# Shaping a minibinder against HspQ

Our target was the bacterial heat shock protein HspQ. The site lay across its strands and neighbouring helices and loops, mixing aromatic side chains with polar groups.

The target sequence: MKERVAKFSIGEVVRHKVFPFRGVIFDVDPEFANTEEWWNSIPAEVRPSKDQPFYHLLAENDENEYVAYVSEQNLVNDESGVPLRNEQIYQIFDMAPSGQFKPKMNFTH

The starting binder, 91 residues long: MKKTTIEFKDYELELKDGNIYSDGVEGVTLTLKTFDEQNPLIASITVNKKTGKAAFISVFHNGRFVTAGEVLSPEFIEELVDKALELLEEQ

Here is the predicted structure of the unmutated complex.
């Protein structure tokens, strides 16, 4: 078992350091868990380490809502306070007064 | 804005292009939604534009993400990937 501690948690709002998108984390891989083909499609000059957490985001940019898969090294907390548009977020999370999202307790019922 | 919406079999499809889906990876996402009022299925298939292969499949059903193979056959997933690439070329 790796002893790596993920910097971010499910329900946190994060933004990409380089590209103009942000989202809510809905799953975390402790290290890169996609295909080798995906890995090789990342431009070599910006390819991150596989040995770090990777995050599944319900993401959005100015135009679209989508799912993204992003390395820990390229994420920061998004403290903008701007409401997220991705409707799937509100189907699986409740929003706390702080603006943090918490998974709904009754998803399995 | 590269959005295209069509009806395909029992689904509404929406194609989204122009996004970076990871650390520098370009893709296109085909989203399908059923018209089932009680338990709509919403699936998103992201296709890597360089390889032409699916990179992410997320399936949302019954208020949660589920395993794609639970509700989509591999053959249908391949058909959706082909549809995404076809629609992308038409733009």
């Amino acid at each position: 078992m790796k002893e790596r501690v993920a910097k971010f948690s499910i329900g946190e709002v994060v933004r990409h350091k380089v590209f103009p998108f942000r989202g809510v984390i809905f799953d975390v891989d402790p290290e890169f868990a996609n295909t080798e083909e995906w890995w090789n499609s990342i431009p070599a000059e910006v390819r991150p380490s596989k040995d770090q957490p990777f995050y599944h985001l319900l993401a959005e940019n100015d135009e679209n809502e989508y799912v993204a898969y992003v390395s820990e090294q390229n994420l920061v907390n998004d403290e903008s306070g701007v409401p997220l548009r991705n409707e799937q977020i509100y189907q699986i999370f409740d929003m706390a007064p702080s603006g943090q999202f918490k998974p709904k307790m009754n998803f399995t019922h | 804005m590269k959005k295209t919406t069509i009806e395909f079999k029992d689904y509404e499809l929406e194609l989204k292009d122009g996004n970076i889906y990871s650390d520098g990876v370009e893709g296109v996402t085909l989203t399908l939604k059923t018209f089932d009022e009680q338990n709509p299925l919403i699936a998103s298939i992201t296709v890597n534009k360089k390889t032409g292969k699916a990179a992410f499949i997320s399936v949302f059903h019954n208020g949660r993400f589920v395993t794609a193979g639970e509700v989509l056959s591999p053959e249908f997933i391949e058909e959706l990937v082909d549809k995404a690439l076809e629609l992308l070329e038409e733009q």

All structures and outcomes here came from a structural model, so they are plausible predictions that nobody has measured. Each step altered the baseline, the best design so far, and its changes were carried forward only where I say so.

## Step 1: M1→N + S22→F + D23→L

We began in the binder's loops. D23 hydrogen-bonded to target H16, S71 and N74, S22 to target Y69's backbone, and M1 grazed target E63. The variant seemed, in the model, to bind far less strongly than the baseline. No reliable pose emerged, perhaps because greasy side chains could not replace those bonds.

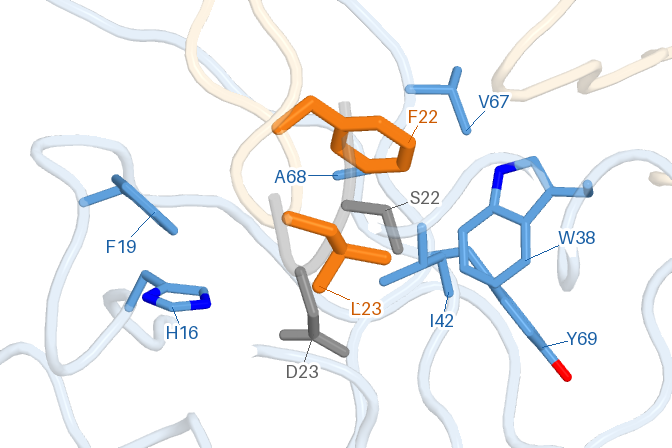
D23→L and S22→F near target H16, W38 and Y69, with old side chains gray, new ones orange and target residues blue. Here and below, any dashes link polar atoms that lie close in one sampled model; only those that persist from model to model count as bonds in the text.

## Step 2: Y21→P + S44→N + F65→L

Binder Y21 rested on target Y66, F65 on target F26, L58 and I92, and S44 had no steady partner. In this model, the changes appeared to leave the binder far better at binding, and this became the baseline. P21 added target A68, N44 reached target V67 and hydrogen-bonded to Q88, and L65 met target F26, D27 and F107. The wider contact probably helped, though no single change could be credited.

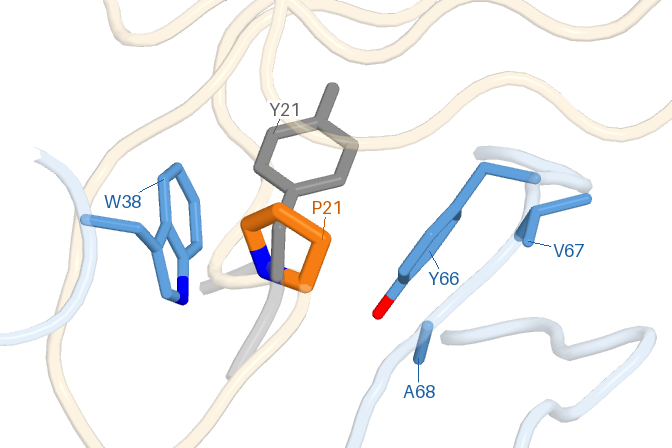
Y21→P beside target Y66 and A68.

## Step 3: I42→L + N48→A + F60→Y

Binder I42 touched target Q88, N48 hydrogen-bonded to target E37 and S41, and F60 covered target F26, L58 and I92. The interface was predicted to become far weaker. L42 kept its partner, but A48 lost contact and Y60 retained only target I92. Either loss could have mattered.

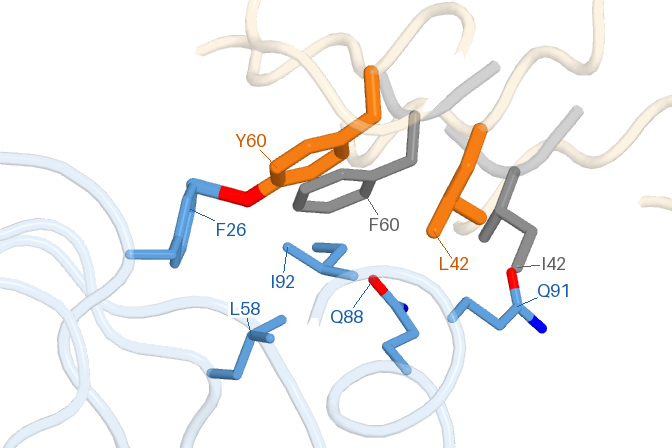
F60→Y and I42→L near target F26, Q88 and I92.

## Step 4: D17→S + D23→Q + K53→N

Binder D23 held its polar network, while D17 and K53 brushed target N64 and E37, respectively. Predicted binding seemed far weaker than the baseline's. N53 gained a bond to target E37's backbone, but S17 lost contact and Q23 gave up the network, possibly being too long for it.

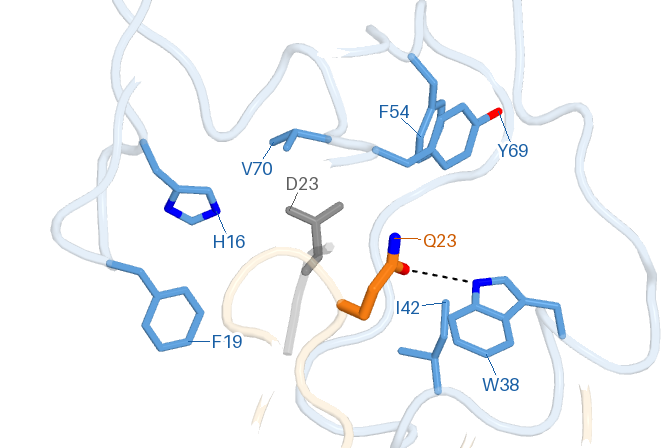
D23→Q near target H16, W38 and Y69.

## Step 5: G18→P + F56→N

Binder G18 had no lasting contact, and F56 lay against target W38 and Y69. In this model, the pair appeared to leave binding no better or worse, so the baseline stayed. P18 met target Y66 and N56 hydrogen-bonded to target N34, perhaps just offsetting the lost contacts.

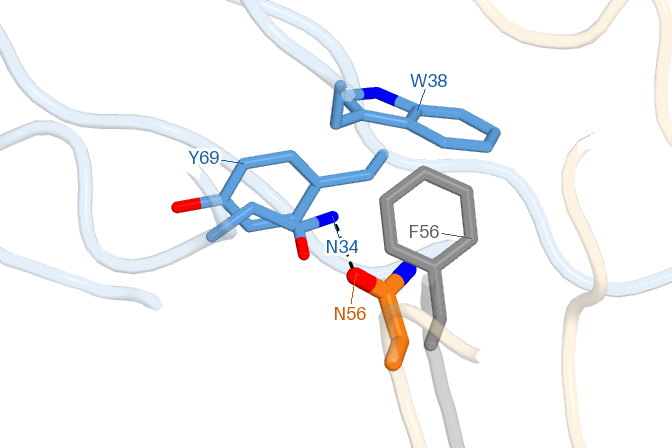
F56→N among target N34, W38 and Y69.

## Step 6: G18→P + F56→N + S58→N + D82→E

That pair returned with changes at binder S58, which touched target F26, and D82, a helix residue without a partner. The interface was predicted to become stronger, and all four were kept. N58 added a hydrogen bond to target H56, while P18 and N56 gained backbone bonds to target N61 and N34. Since E82 made no contact, N58 was the likelier source of the advance over step 5.

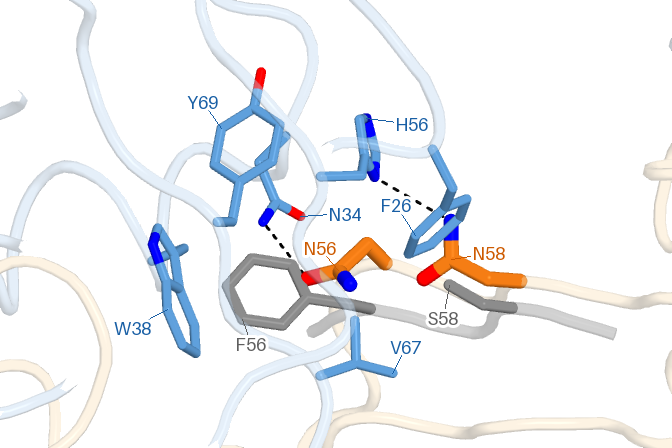
F56→N and S58→N near target F26, N34 and H56.

## Step 7: D17→L + I20→L + K33→H

Binder D17's backbone bonded to target N64, I20 touched target P20, and K33 skimmed target Q91. The modelled variant seemed to bind less strongly than the baseline. L20 moved to target N64 and Y66, while L17 and H33 had no partners. Binder P18 also lost its contacts, suggesting an unhelpful loop rearrangement.

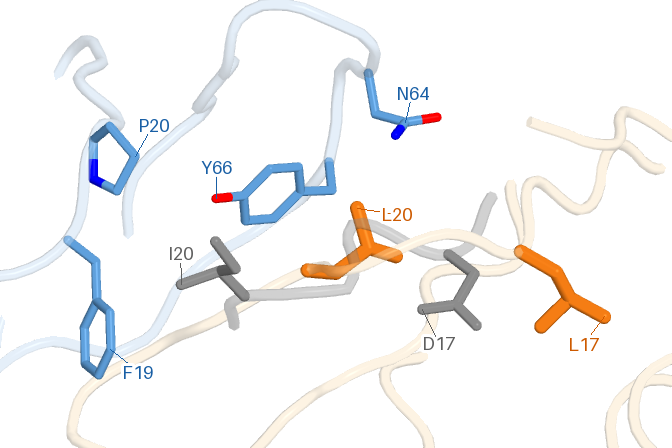
I20→L and D17→L near target P20, N64 and Y66.

## Step 8: D17→K + N48→Y + N58→D + R64→F

Binder D17, N48 and N58 hydrogen-bonded to target N64, S41 and H56, respectively, and R64 leaned on target M105. In this model, the changes appeared to make binding far worse. Y48 lay on target W38, and D58 and F64 kept their packing, but all three bonds vanished, a likely cause.

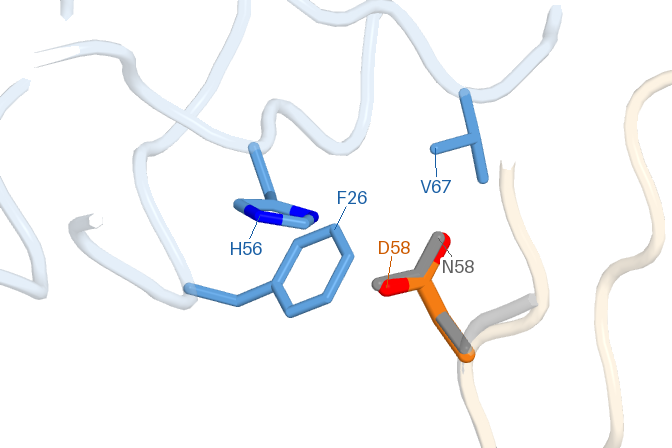
N58→D beside target F26 and H56.

## Step 9: S22→K + R64→H

Binder S22 bonded to target Y69's backbone, and R64 touched target M105. The interface was expected to become far weaker. K22 bonded to target V67's backbone instead, and H64 shifted to target N106 and F107. The long lysine may have displaced its loop, where binder D17 and I20 lost contacts.

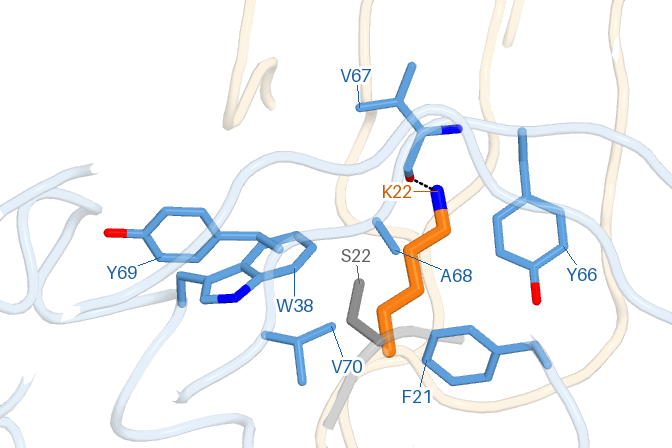
S22→K near target Y66, V67 and Y69.

## Step 10: I45→L + A54→Q

Binder I45, in a strand, had no steady target contact, and A54 grazed target T35. The variant seemed, by prediction, to bind more strongly, and became the baseline. Neither new residue gained a partner, so the contacts did not explain why.

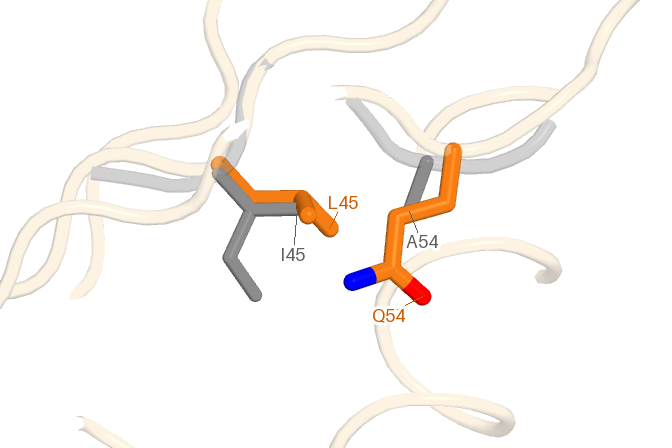
A54→Q and I45→L, with no target residue close enough to draw.

## Step 11: T29→A + N48→Y + A55→R + L65→H

Binder T29 bonded to target V67's backbone and N48 to target E37 and S41. A55 touched target W38, and L65 target F26, D27 and F107. In this model, the set appeared to leave binding far worse. R55 and H65 bonded to target T35 and D27, which apparently could not repay the bonds lost at positions 29 and 48 or the lost packing against target F107.

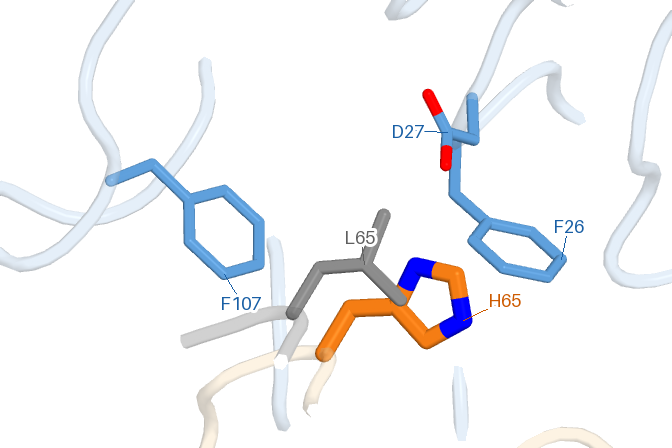
L65→H among target F26, D27 and F107.

## Step 12: D23→P + R64→P

Binder D23 bonded to target H16, S71 and N74, and R64 to target N106's backbone. The interface was predicted to become far weaker, with no trustworthy pose. Proline lacks those polar groups and may also have distorted both loops.

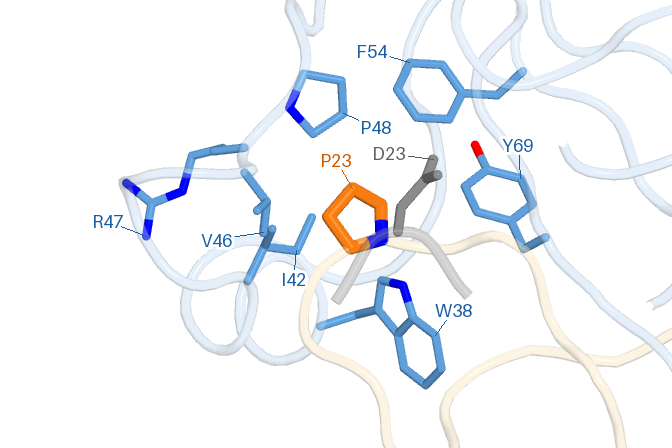
D23→P laid onto the baseline pose, near target W38, P48 and Y69.

## Step 13: N44→L + K53→R

Binder N44 touched target V67 and bonded to Q88, while K53 rested on target E37. The modelled variant seemed to bind far less strongly. Both replacements kept their packing, but leucine could not make the hydrogen bond, and binder I42 also left target Q88. Releasing that glutamine was probably costly.

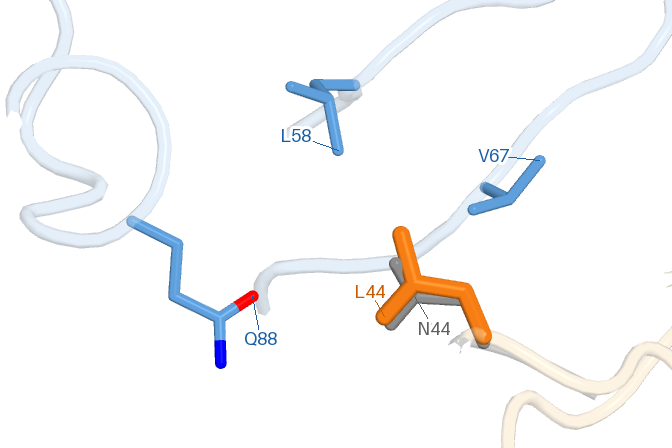
N44→L beside target V67 and Q88.

## Step 14: K3→M + G24→Y + N56→G + L65→V

Binder K3 had no partner, G24 skimmed target S41, P43 and V46, N56 gripped target N34, and L65 spanned target F26, D27 and F107. In this model, binding appeared far worse. M3 stayed free and Y24 reached target F19 and V46, but G56 lost its bonds and V65 kept only target F107. Those two smaller residues plausibly gave up too much.

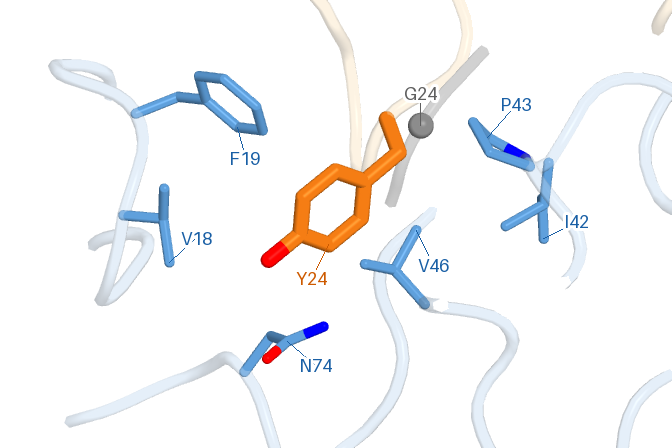
G24→Y near target F19 and V46.

## Step 15: D17→N + R64→L + L72→G

Binder D17 bonded to target N64, R64 engaged target M105 and N106, and L72 had no partner. The interface was predicted to become weaker. N17 merely brushed target N64, L64 moved to target F107, and G72 stayed free. Lost hydrogen bonds again offered a likely reason.

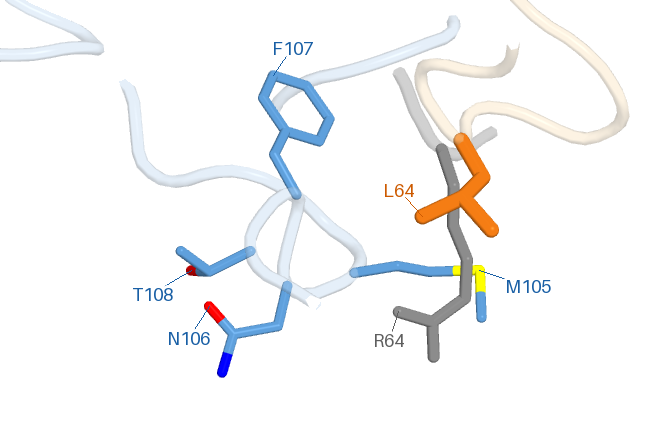
R64→L near target M105, N106 and F107.

## Step 16: D23→N + T51→N

Binder D23 held its three polar partners, and T51 bonded to target E37. Computed binding seemed far weaker than the baseline's. N23 kept target S71 and N74 but lost H16, and N51 lost contact. Aspartate's charge may have mattered as well as its size, though the second change clouded that reading.

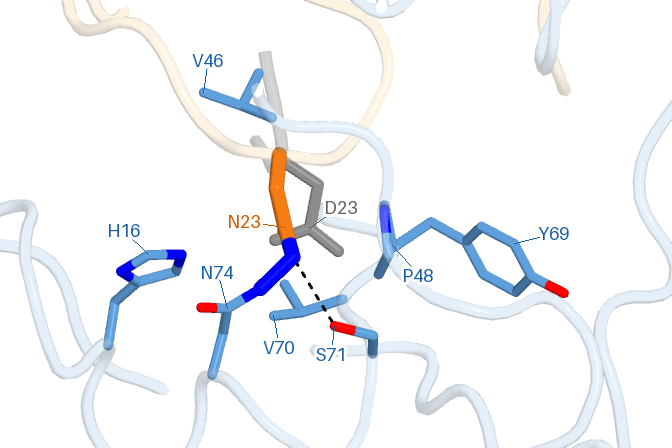
D23→N among target H16, S71 and N74.

## Step 17: N56→V + L65→K

Binder N56 bonded to target N34 through backbone and side chain, and L65 touched target F26, D27 and F107. In this model, the pair appeared to leave binding worse. K65 added a salt bridge to target D27, but V56 lost the side-chain bond, possibly the more valuable interaction.

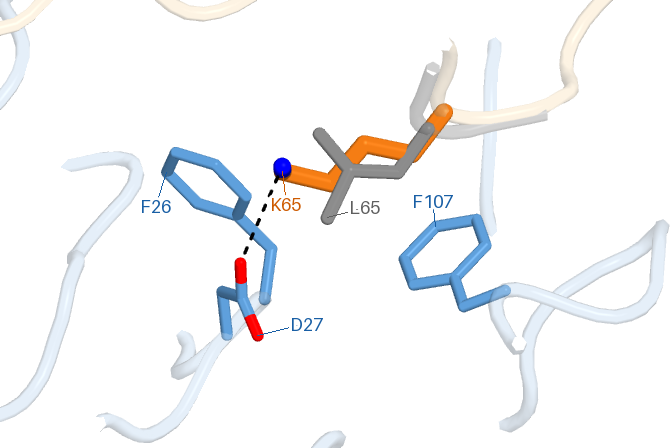
L65→K beside target F26, D27 and F107.

## Step 18: P18→G + I42→S + N44→V + F60→Y

Binder P18 engaged target N61 and Y66, I42 and N44 shared target Q88, and F60 touched target F26 and I92. The interface was expected to become far weaker. The model found no convincing pose, perhaps because several supports changed together.

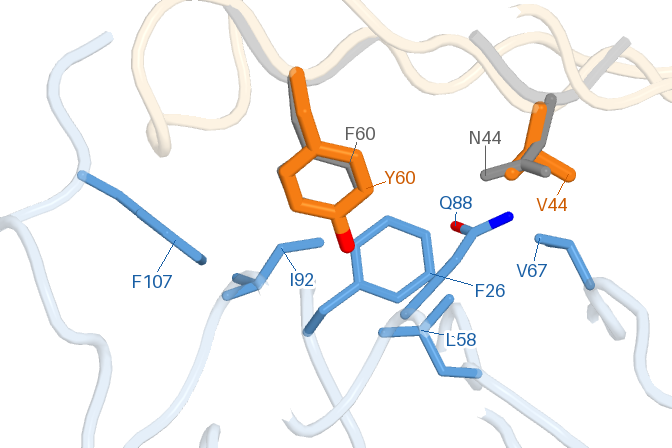
F60→Y and N44→V laid onto the baseline pose, near target F26, Q88 and I92.

## Step 19: N44→F + A55→S

Binder N44 bonded to target Q88, and A55 sat against target W38. The variant seemed, by prediction, to bind far less strongly. S55 kept its contact, and F44 covered target L58, V67 and Q88 without the hydrogen bond. Extra bulk was apparently a poor substitute.

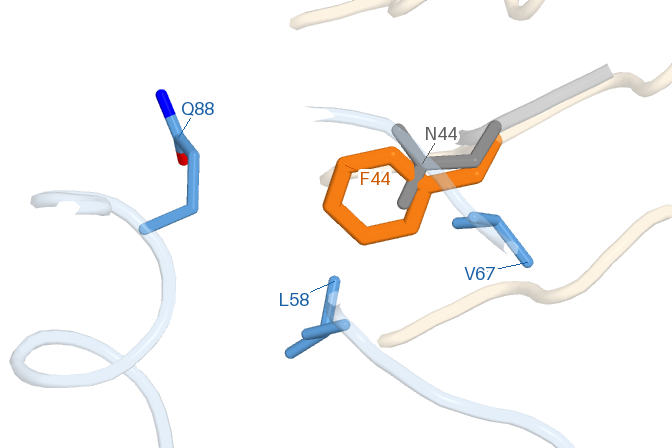
N44→F among target L58, V67 and Q88.

## The resulting design

The best design came from step 10 and carried Y21→P + S44→N + F65→L, then G18→P + F56→N + S58→N + D82→E, then I45→L + A54→Q. It was predicted to bind far better than the start, with a confidently modelled interface.

Its sequence: MKKTTIEFKDYELELKDPNIPSDGVEGVTLTLKTFDEQNPLIANLTVNKKTGKQANINVFHNGRLVTAGEVLSPEFIEELVEKALELLEEQ

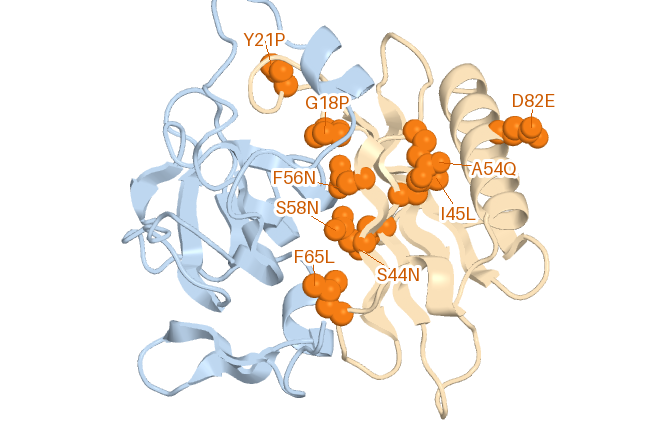
The final complex, with the target pale blue, the binder pale orange and side chains differing from the start as orange spheres.

## What HspQ wants from a binder

The predictions favored short polar side chains at four binder positions: aspartate at 23 for target H16, S71 and N74, and asparagines at 44, 48 and 56 for target Q88, the E37 and S41 pair, and N34. They also favored binder N58 facing target H56, and R64 reaching target M105 and N106.

Around those bonds, they favored nonpolar packing, with binder V25 and A55 on target W38, P18 on target Y66, and F60 and L65 around target F26.

Because changes always came in groups, each preference remains an inference. Still, the predictions argued against replacing binder D23 or disturbing the loop around binder D17, and against trading a well-placed hydrogen bond for hydrophobic bulk.